The target is DNA primase from Azospirillum thermophilum.

Target sequence: MPSPRPVSFDRVNAAALAALPAILARLFPAGKREGAEFVIGNLNGDPGRSLRVSYRKGCWRDFSADIGGADPVSLVAAKERVSQIEAARLLGRMLGVDHG

Starting antibody Fv, with the heavy chain (HC) and light chain (LC) each numbered sequentially: VH: EVQLQESGPSLVKPSQTLSLTCSVTGDSNPKRARSWIRKFPGNKLEYMGYIIKGDRTFYHPSLKSRISITRDTSKNQYYLQLNSVTTEDTATYYCASGPGSVWGAGTTVTVSS VL: DIVLTQSPATLSVTPGDSVSLSCRASQSLSNFLHWYQQKSHESPRLLIKYATQSVSGIPSRFSGSGSGTDFTLSINSVETEDFGMYFCQQTKAFPYTFGGGTKLEIK

The predicted pose of the binder on its target:
Amino acid sequence: MPSPRPVSFDRVNAAALAALPAILARLFPAGKREGAEFVIGNLNGDPGRSLRVSYRKGCWRDFSADIGGADPVSLVAAKERVSQIEAARLLGRMLGVDHG
Amino acid sequence: EVQLQESGPSLVKPSQTLSLTCSVTGDSNPKRARSWIRKFPGNKLEYMGYIIKGDRTFYHPSLKSRISITRDTSKNQYYLQLNSVTTEDTATYYCASGPGSVWGAGTTVTVSS
Amino acid sequence: DIVLTQSPATLSVTPGDSVSLSCRASQSLSNFLHWYQQKSHESPRLLIKYATQSVSGIPSRFSGSGSGTDFTLSINSVETEDFGMYFCQQTKAFPYTFGGGTKLEIK
Repeated sequence: MPSPRPVSFDRVNAAALAALPAILARLFPAGKREGAEFVIGNLNGDPGRSLRVSYRKGCWRDFSADIGGADPVSLVAAKERVSQIEAARLLGRMLGVDHG
Repeated sequence: EVQLQESGPSLVKPSQTLSLTCSVTGDSNPKRARSWIRKFPGNKLEYMGYIIKGDRTFYHPSLKSRISITRDTSKNQYYLQLNSVTTEDTATYYCASGPGSVWGAGTTVTVSS
Repeated sequence: DIVLTQSPATLSVTPGDSVSLSCRASQSLSNFLHWYQQKSHESPRLLIKYATQSVSGIPSRFSGSGSGTDFTLSINSVETEDFGMYFCQQTKAFPYTFGGGTKLEIK
């Protein structure tokens, strides 16, 4: 059997960054924009202000829980509790980008 | 000042379940991630997983079939269960806050017949 | 998993020397890299967070630099209490991973 194509995390993250406001609104309907950041309570999507996502960089951190990640793929992986590869594939499907 | 202390057995037989307790004092933030980290002989560190408010857990993929992290907020405690242990699970186990901002004292667990 | 490679494995120095410890990542971490110290018979403690940020209670002789894939922990004028193990850790993506460590020992 042929091996699956390598996932291009850079390409998925770049595409996700370009569409980040729409992605965040879909993942976290209770979240809000506060200047340069998207704000939501936690990974469960509860209202609040502890979890912040940079629109420019795509990095995120939950300041109460003291956890985070550097890019949109890592956010989706944490939100959906899946691997980085699976999160990249979910994002690719959402964005219409083929990542193998 | 946040303090964490592990408790549990120092010797566990192969195929049994390793159960550890972490007692937390000086931290009233229920949203803080509570984690378990272990250090193998030879100084290799492994971030085993964490639990956050709402009992949402995140486990290292290599452990996910055997590990359970739970908590009791009324006691300010959280727990590690590791099923079906082998000698490869011999390590010093630490409870920790978040990614490792504060660590417990550590407890050495030997898995041996 | 993101692999962190620390070098050298062992660094022998005299107190008063200034030293640099290296951590290299298998992929870009941005600044999601942290440094820990573990002395004999003690638990690890956080020294530097997010590559360069100081941590309350940590002596100023410890500093961090770098971004992306190459990171350095610097100790200006090593003191006898500094001998022990030093680990880097990435928090770019779960599972969070540690480097193999650098042992700082007396010459």

All structures and binding outcomes here are computed predictions, untested by experiment.

Trial 1: LC Y96, in CDR-L3, hydrogen bonds to the backbone of target G68. What does LC Y96I do?

Prediction: The variant ranks far worse, and the starting design remains the current lead. No reliable bound structure emerges. Isoleucine has neither tyrosine's hydroxyl nor its ring, so the missing hydrogen bond is a plausible cause.

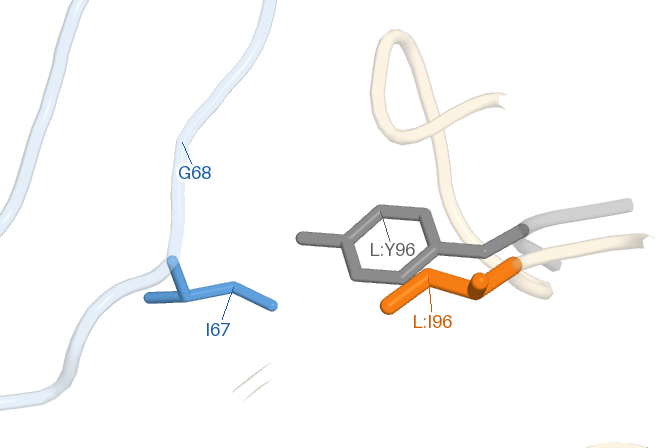
LC Y96I near target I67 and G68, with the old side chain in gray, the new one in orange and target residues in blue. Here and below, any dashes link polar atoms that lie close in one sampled model; some don't hold up in repeat predictions, and the text doesn't count them.

Trial 2: HC Y50, in CDR-H2, rests against target I67. How does a larger ring, HC Y50W, fare?

Prediction: Modelled binding is far weaker, and tyrosine stays. The complex is too uncertain to read contacts from, though tryptophan may be too bulky for the space beside target I67.

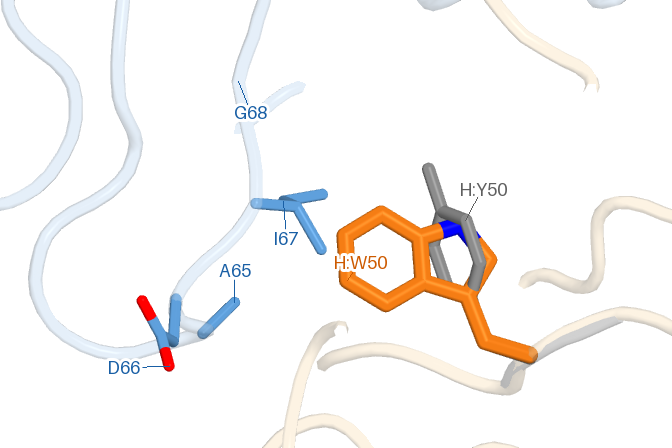
HC Y50W, overlaid on the earlier design's pose, with target A65, D66, I67 and G68.

Trial 3: HC R32, in CDR-H1, lies against target D66 and forms a salt bridge with it. What follows from HC R32W?

Prediction: This is expected to reduce affinity sharply and is dropped. The variant cannot be placed on the target with confidence. Trading a flexible, charged side chain for a rigid, neutral one may upset both charge pairing and fit.

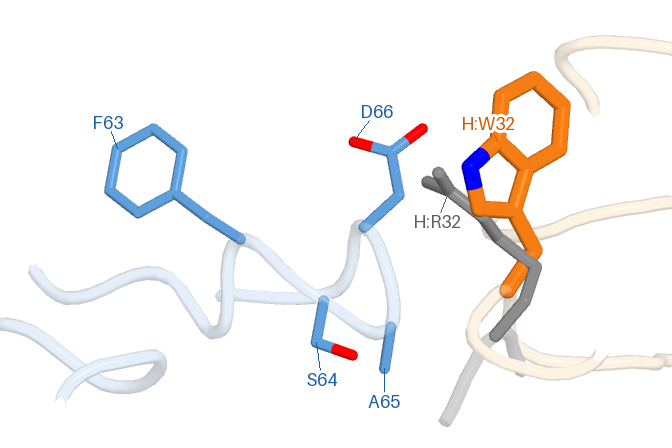
HC R32W with target F63, S64, A65 and D66.

Trial 4: HC K53, in CDR-H2, only grazes target N44. What if HC K53D reverses its charge?

Prediction: The design ranks better and becomes the current lead. The aspartate brushes target N42 and N44. HC N29 gains a hydrogen bond to target S64, and HC R32 gains one to that serine's backbone. Meanwhile, HC R32 loses its packing and salt bridge with target D66, and HC A33 stops packing against target A65. These exchanges offer no clear explanation, but a less positive loop may suit a patch that includes target K79 and R81.

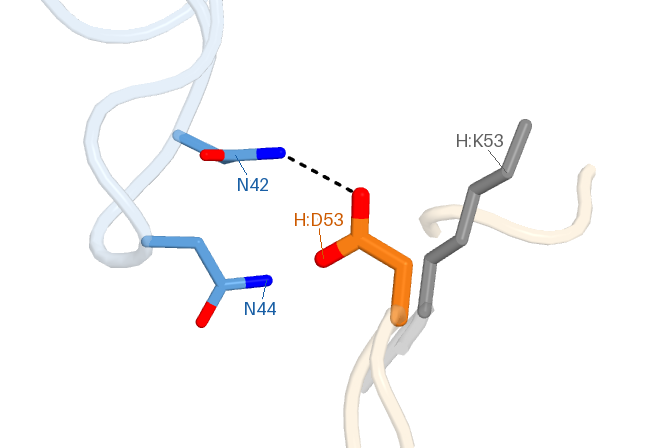
HC K53D with target N42 and N44.

Trial 5: HC R56, in CDR-H2, hydrogen bonds to target N44 and the backbones of target A78 and K79. It also leans on target R81, despite their like charges. How does HC R56V compare?

Prediction: It ranks worse, so arginine stays. Valine still meets target R81 but makes none of those hydrogen bonds, which probably matter more than any charge repulsion. Nearby packing rearranges, and HC N29 loses its bond to target S64.

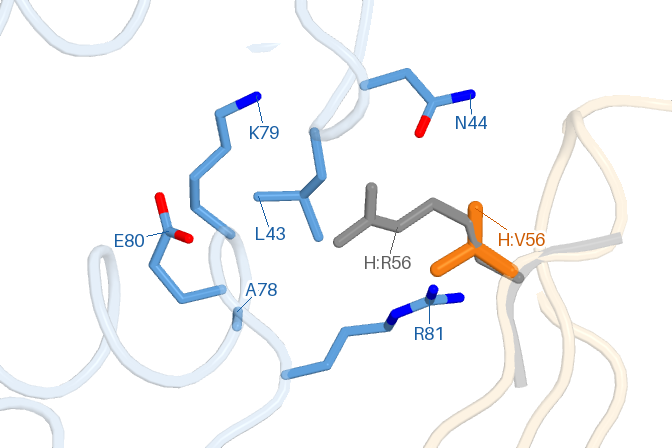
HC R56V with target L43, N44, A78, K79, E80 and R81.

Trial 6: LC F32, in CDR-L1, covers target C59, G69 and A70. What happens with LC F32M?

Prediction: The mutation is expected to hurt badly and is discarded. Methionine keeps target G69 and A70 but loses C59, and heavy-chain hydrogen bonds to target S64 and A78 disappear. A flat ring probably fits these small residues better than a flexible chain does.

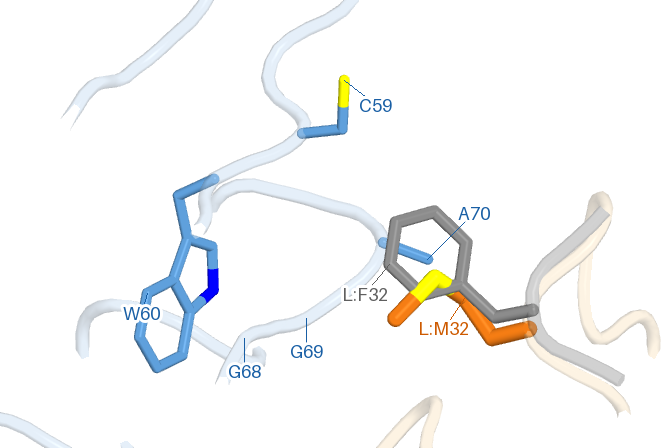
LC F32M with target C59, W60, G68, G69 and A70.

Trial 7: In the current lead, HC T57 of CDR-H2 makes only glancing contact with target R81. What comes of HC T57W?

Prediction: Computed binding is stronger, and the mutation joins HC K53D in the current lead. Tryptophan packs against target R81, plausibly because an aromatic face suits arginine's flat, positive end. HC A33 and I52 gain packing with target A65, and HC F58 with target A77. HC R56 stops leaning on target R81, and HC N29 loses its bond to target S64.

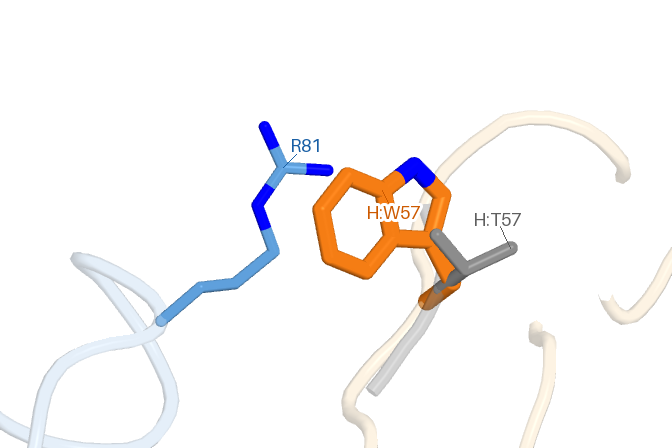
HC T57W with target R81.

Trial 8: HC R56 now rests on target L43, still near target R81 and still bonded to target N44, A78 and K79. What does HC R56V do with tryptophan next door?

Prediction: It ranks far worse, leaving the current lead unchanged. Valine packs only against target N44, and LC F94 loses a backbone hydrogen bond to target Q84. Both valine trials suggest that this position depends on arginine's reach and hydrogen bond donors.

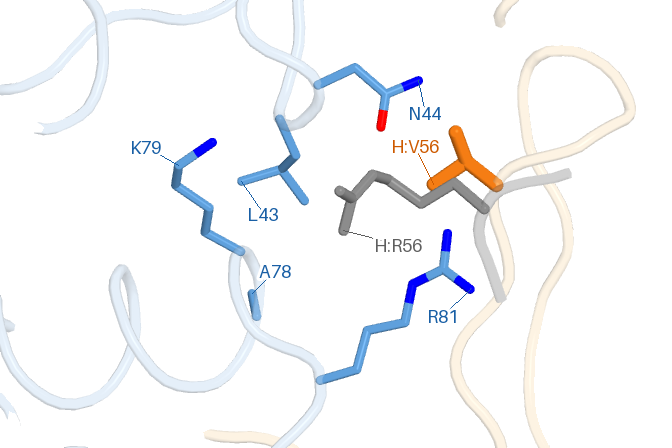
HC R56V with target L43, N44, A78, K79 and R81.

Trial 9: HC G98, in CDR-H3, lightly touches target A65, D66 and I67. What is the effect of adding a side chain with HC G98Y?

Prediction: Expected affinity falls steeply, so glycine is retained. There is no trustworthy pose to inspect. The ring may have no room, or the loop may need a backbone shape that favors glycine.

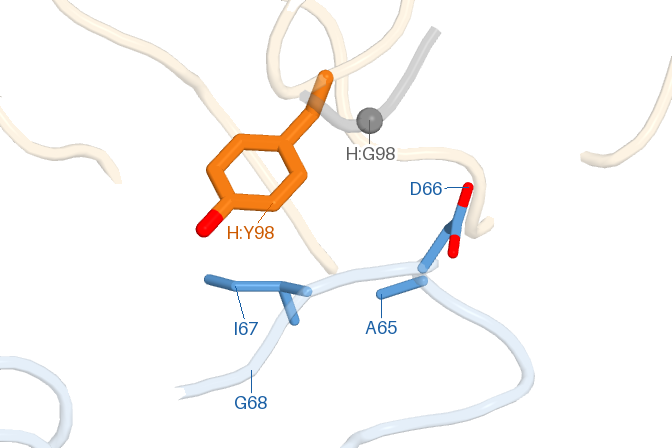
HC G98Y with target A65, D66, I67 and G68.

Trial 10: Its neighbor HC P99 sits against target D66. Where does HC P99S leave the design?

Prediction: The mutation is expected to enhance affinity and enters the current lead. Serine forms a backbone-to-backbone hydrogen bond with target D66. Proline lacks a backbone NH and restricts the loop, so the gain may come from the main chain more than from serine's hydroxyl.

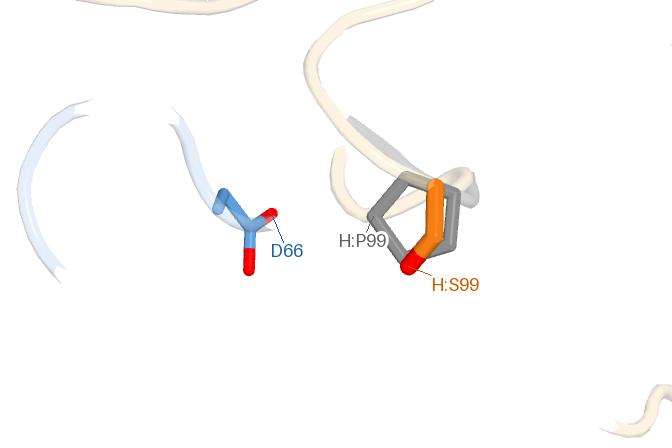
HC P99S with target D66.

Trial 11: LC L29, in CDR-L1, just reaches target A70. What about the smaller, polar side chain of LC L29S?

Prediction: The ranking is about the same, and the mutation is not kept. Serine has no consistent contact with the target, which suggests that leucine's light touch contributes little.

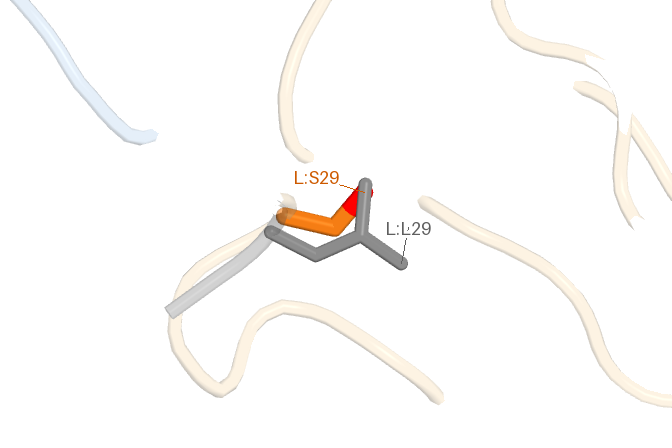
LC L29S, with no target residue near enough to draw.

Trial 12: LC Y50, in CDR-L2, both packs against and hydrogen bonds to target R61. How does LC Y50D play out?

Prediction: Modelled binding is essentially unchanged, and tyrosine stays. Aspartate forms a salt bridge with target R61, which LC F32 now also contacts. LC K49 pairs with target D66 but sits near the like charge of target R61, and HC I52 loses its packing with target A65. The gains and losses appear to cancel.

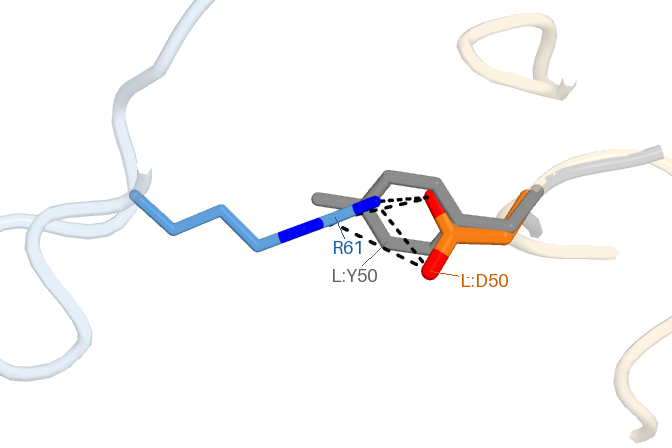
LC Y50D with target R61.

Trial 13: HC N29, in CDR-H1, now only skims target S64. What does HC N29T change?

Prediction: The variant ranks about level with the current lead and is set aside. Threonine makes no lasting target contact. The HC D53 backbone gains a hydrogen bond to target N44, while HC I52 stops packing against target A65. HC position 29 seems peripheral in this design.

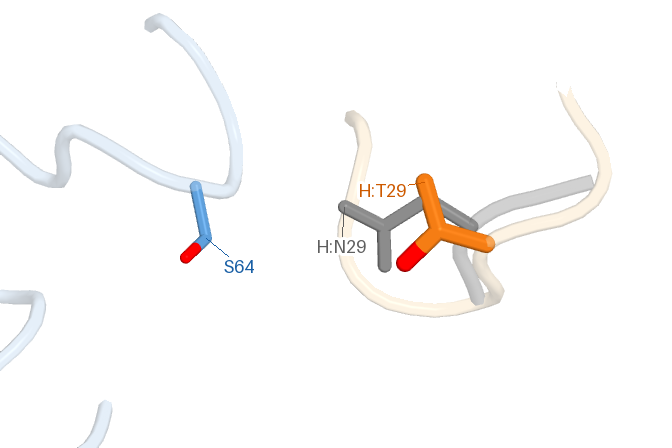
HC N29T with target S64.

Trial 14: HC D55, in CDR-H2, has faint contact with target N44 and R81. What if HC D55M removes its charge?

Prediction: Expected affinity holds roughly steady, and the current lead stands. Methionine's backbone hydrogen bonds to target R81, while HC I52 loses its packing with target I67. Neither side chain seems to add much here.

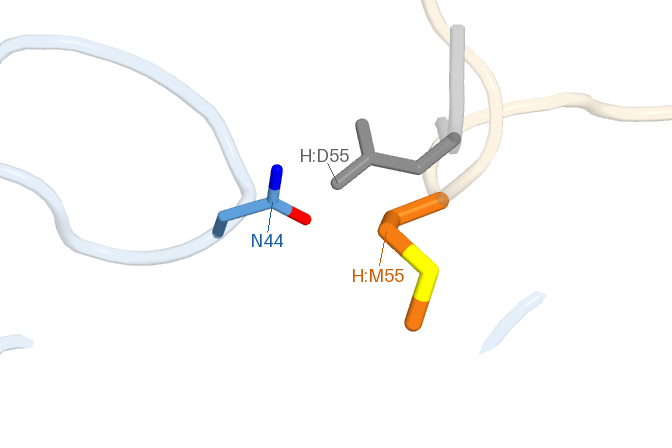
HC D55M with target N44.

Trial 15: HC W57 lies against target R81. With HC P99S in place, what does the reversion HC W57T do?

Prediction: Computed binding is weaker, so tryptophan stays. Threonine hydrogen bonds to target R81 through both backbone and side chain, and HC D53 gains bonds to target N42 and N44. However, HC I52 trades target A65 and I67 for L43, and HC F58 loses target A77. The packing that comes with tryptophan appears to outweigh the added hydrogen bonds.

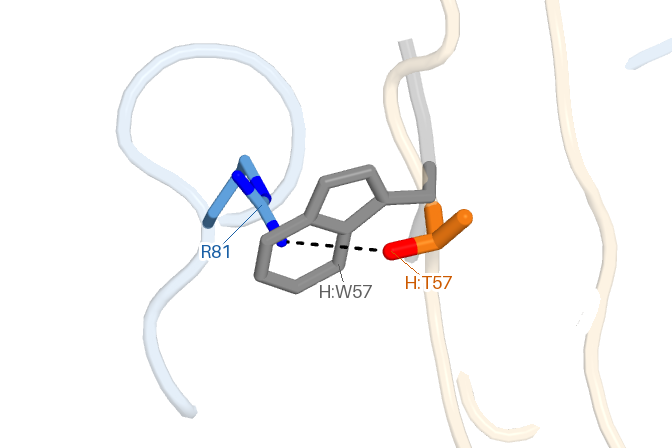
HC W57T with target R81.

The best design carries HC K53D, T57W and P99S. It ranks far better than the start, and its interface is predicted with confidence.

Final sequence: VH: EVQLQESGPSLVKPSQTLSLTCSVTGDSNPKRARSWIRKFPGNKLEYMGYIIDGDRWFYHPSLKSRISITRDTSKNQYYLQLNSVTTEDTATYYCASGSGSVWGAGTTVTVSS VL: DIVLTQSPATLSVTPGDSVSLSCRASQSLSNFLHWYQQKSHESPRLLIKYATQSVSGIPSRFSGSGSGTDFTLSINSVETEDFGMYFCQQTKAFPYTFGGGTKLEIK

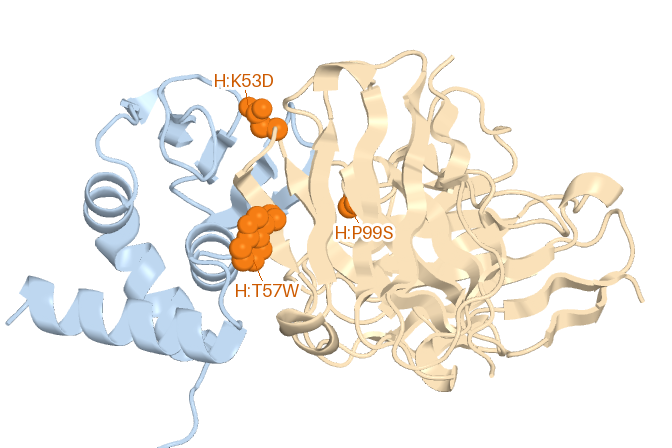
The whole final complex, with the target in pale blue, the binder in pale orange and side chains that differ from the start as orange spheres.

The predictions favor a binder that hydrogen bonds to the target's backbone along S64 to A70. HC K31, R32, A33 and S99 do this together with LC K92 and Y96, while HC S101 also bonds to target D66. Along this stretch, the preferred side chains are particular aromatics: tyrosine at HC 50 against target I67, tyrosine at LC 96 reaching target G68, and phenylalanine at LC 32 over target C59, G69 and A70. CDR-H3 ranks best with glycine at HC 98 and serine in place of proline at HC 99.

Around target N44 and A78 to R81, the predictions favor aspartate at HC 53, a long hydrogen bond donor such as arginine at HC 56, and a broad ring at HC 57. Target R61 accepts tyrosine or aspartate at LC 50 about equally, and HC 29, HC 55 and LC 29 tolerate the substitutions tried.

The changes predicted to hurt, and so to avoid, are bulky replacements at HC 32, 50 and 98, loss of the rings at LC 32, LC 96 and HC 57, and a short hydrophobic side chain at HC 56.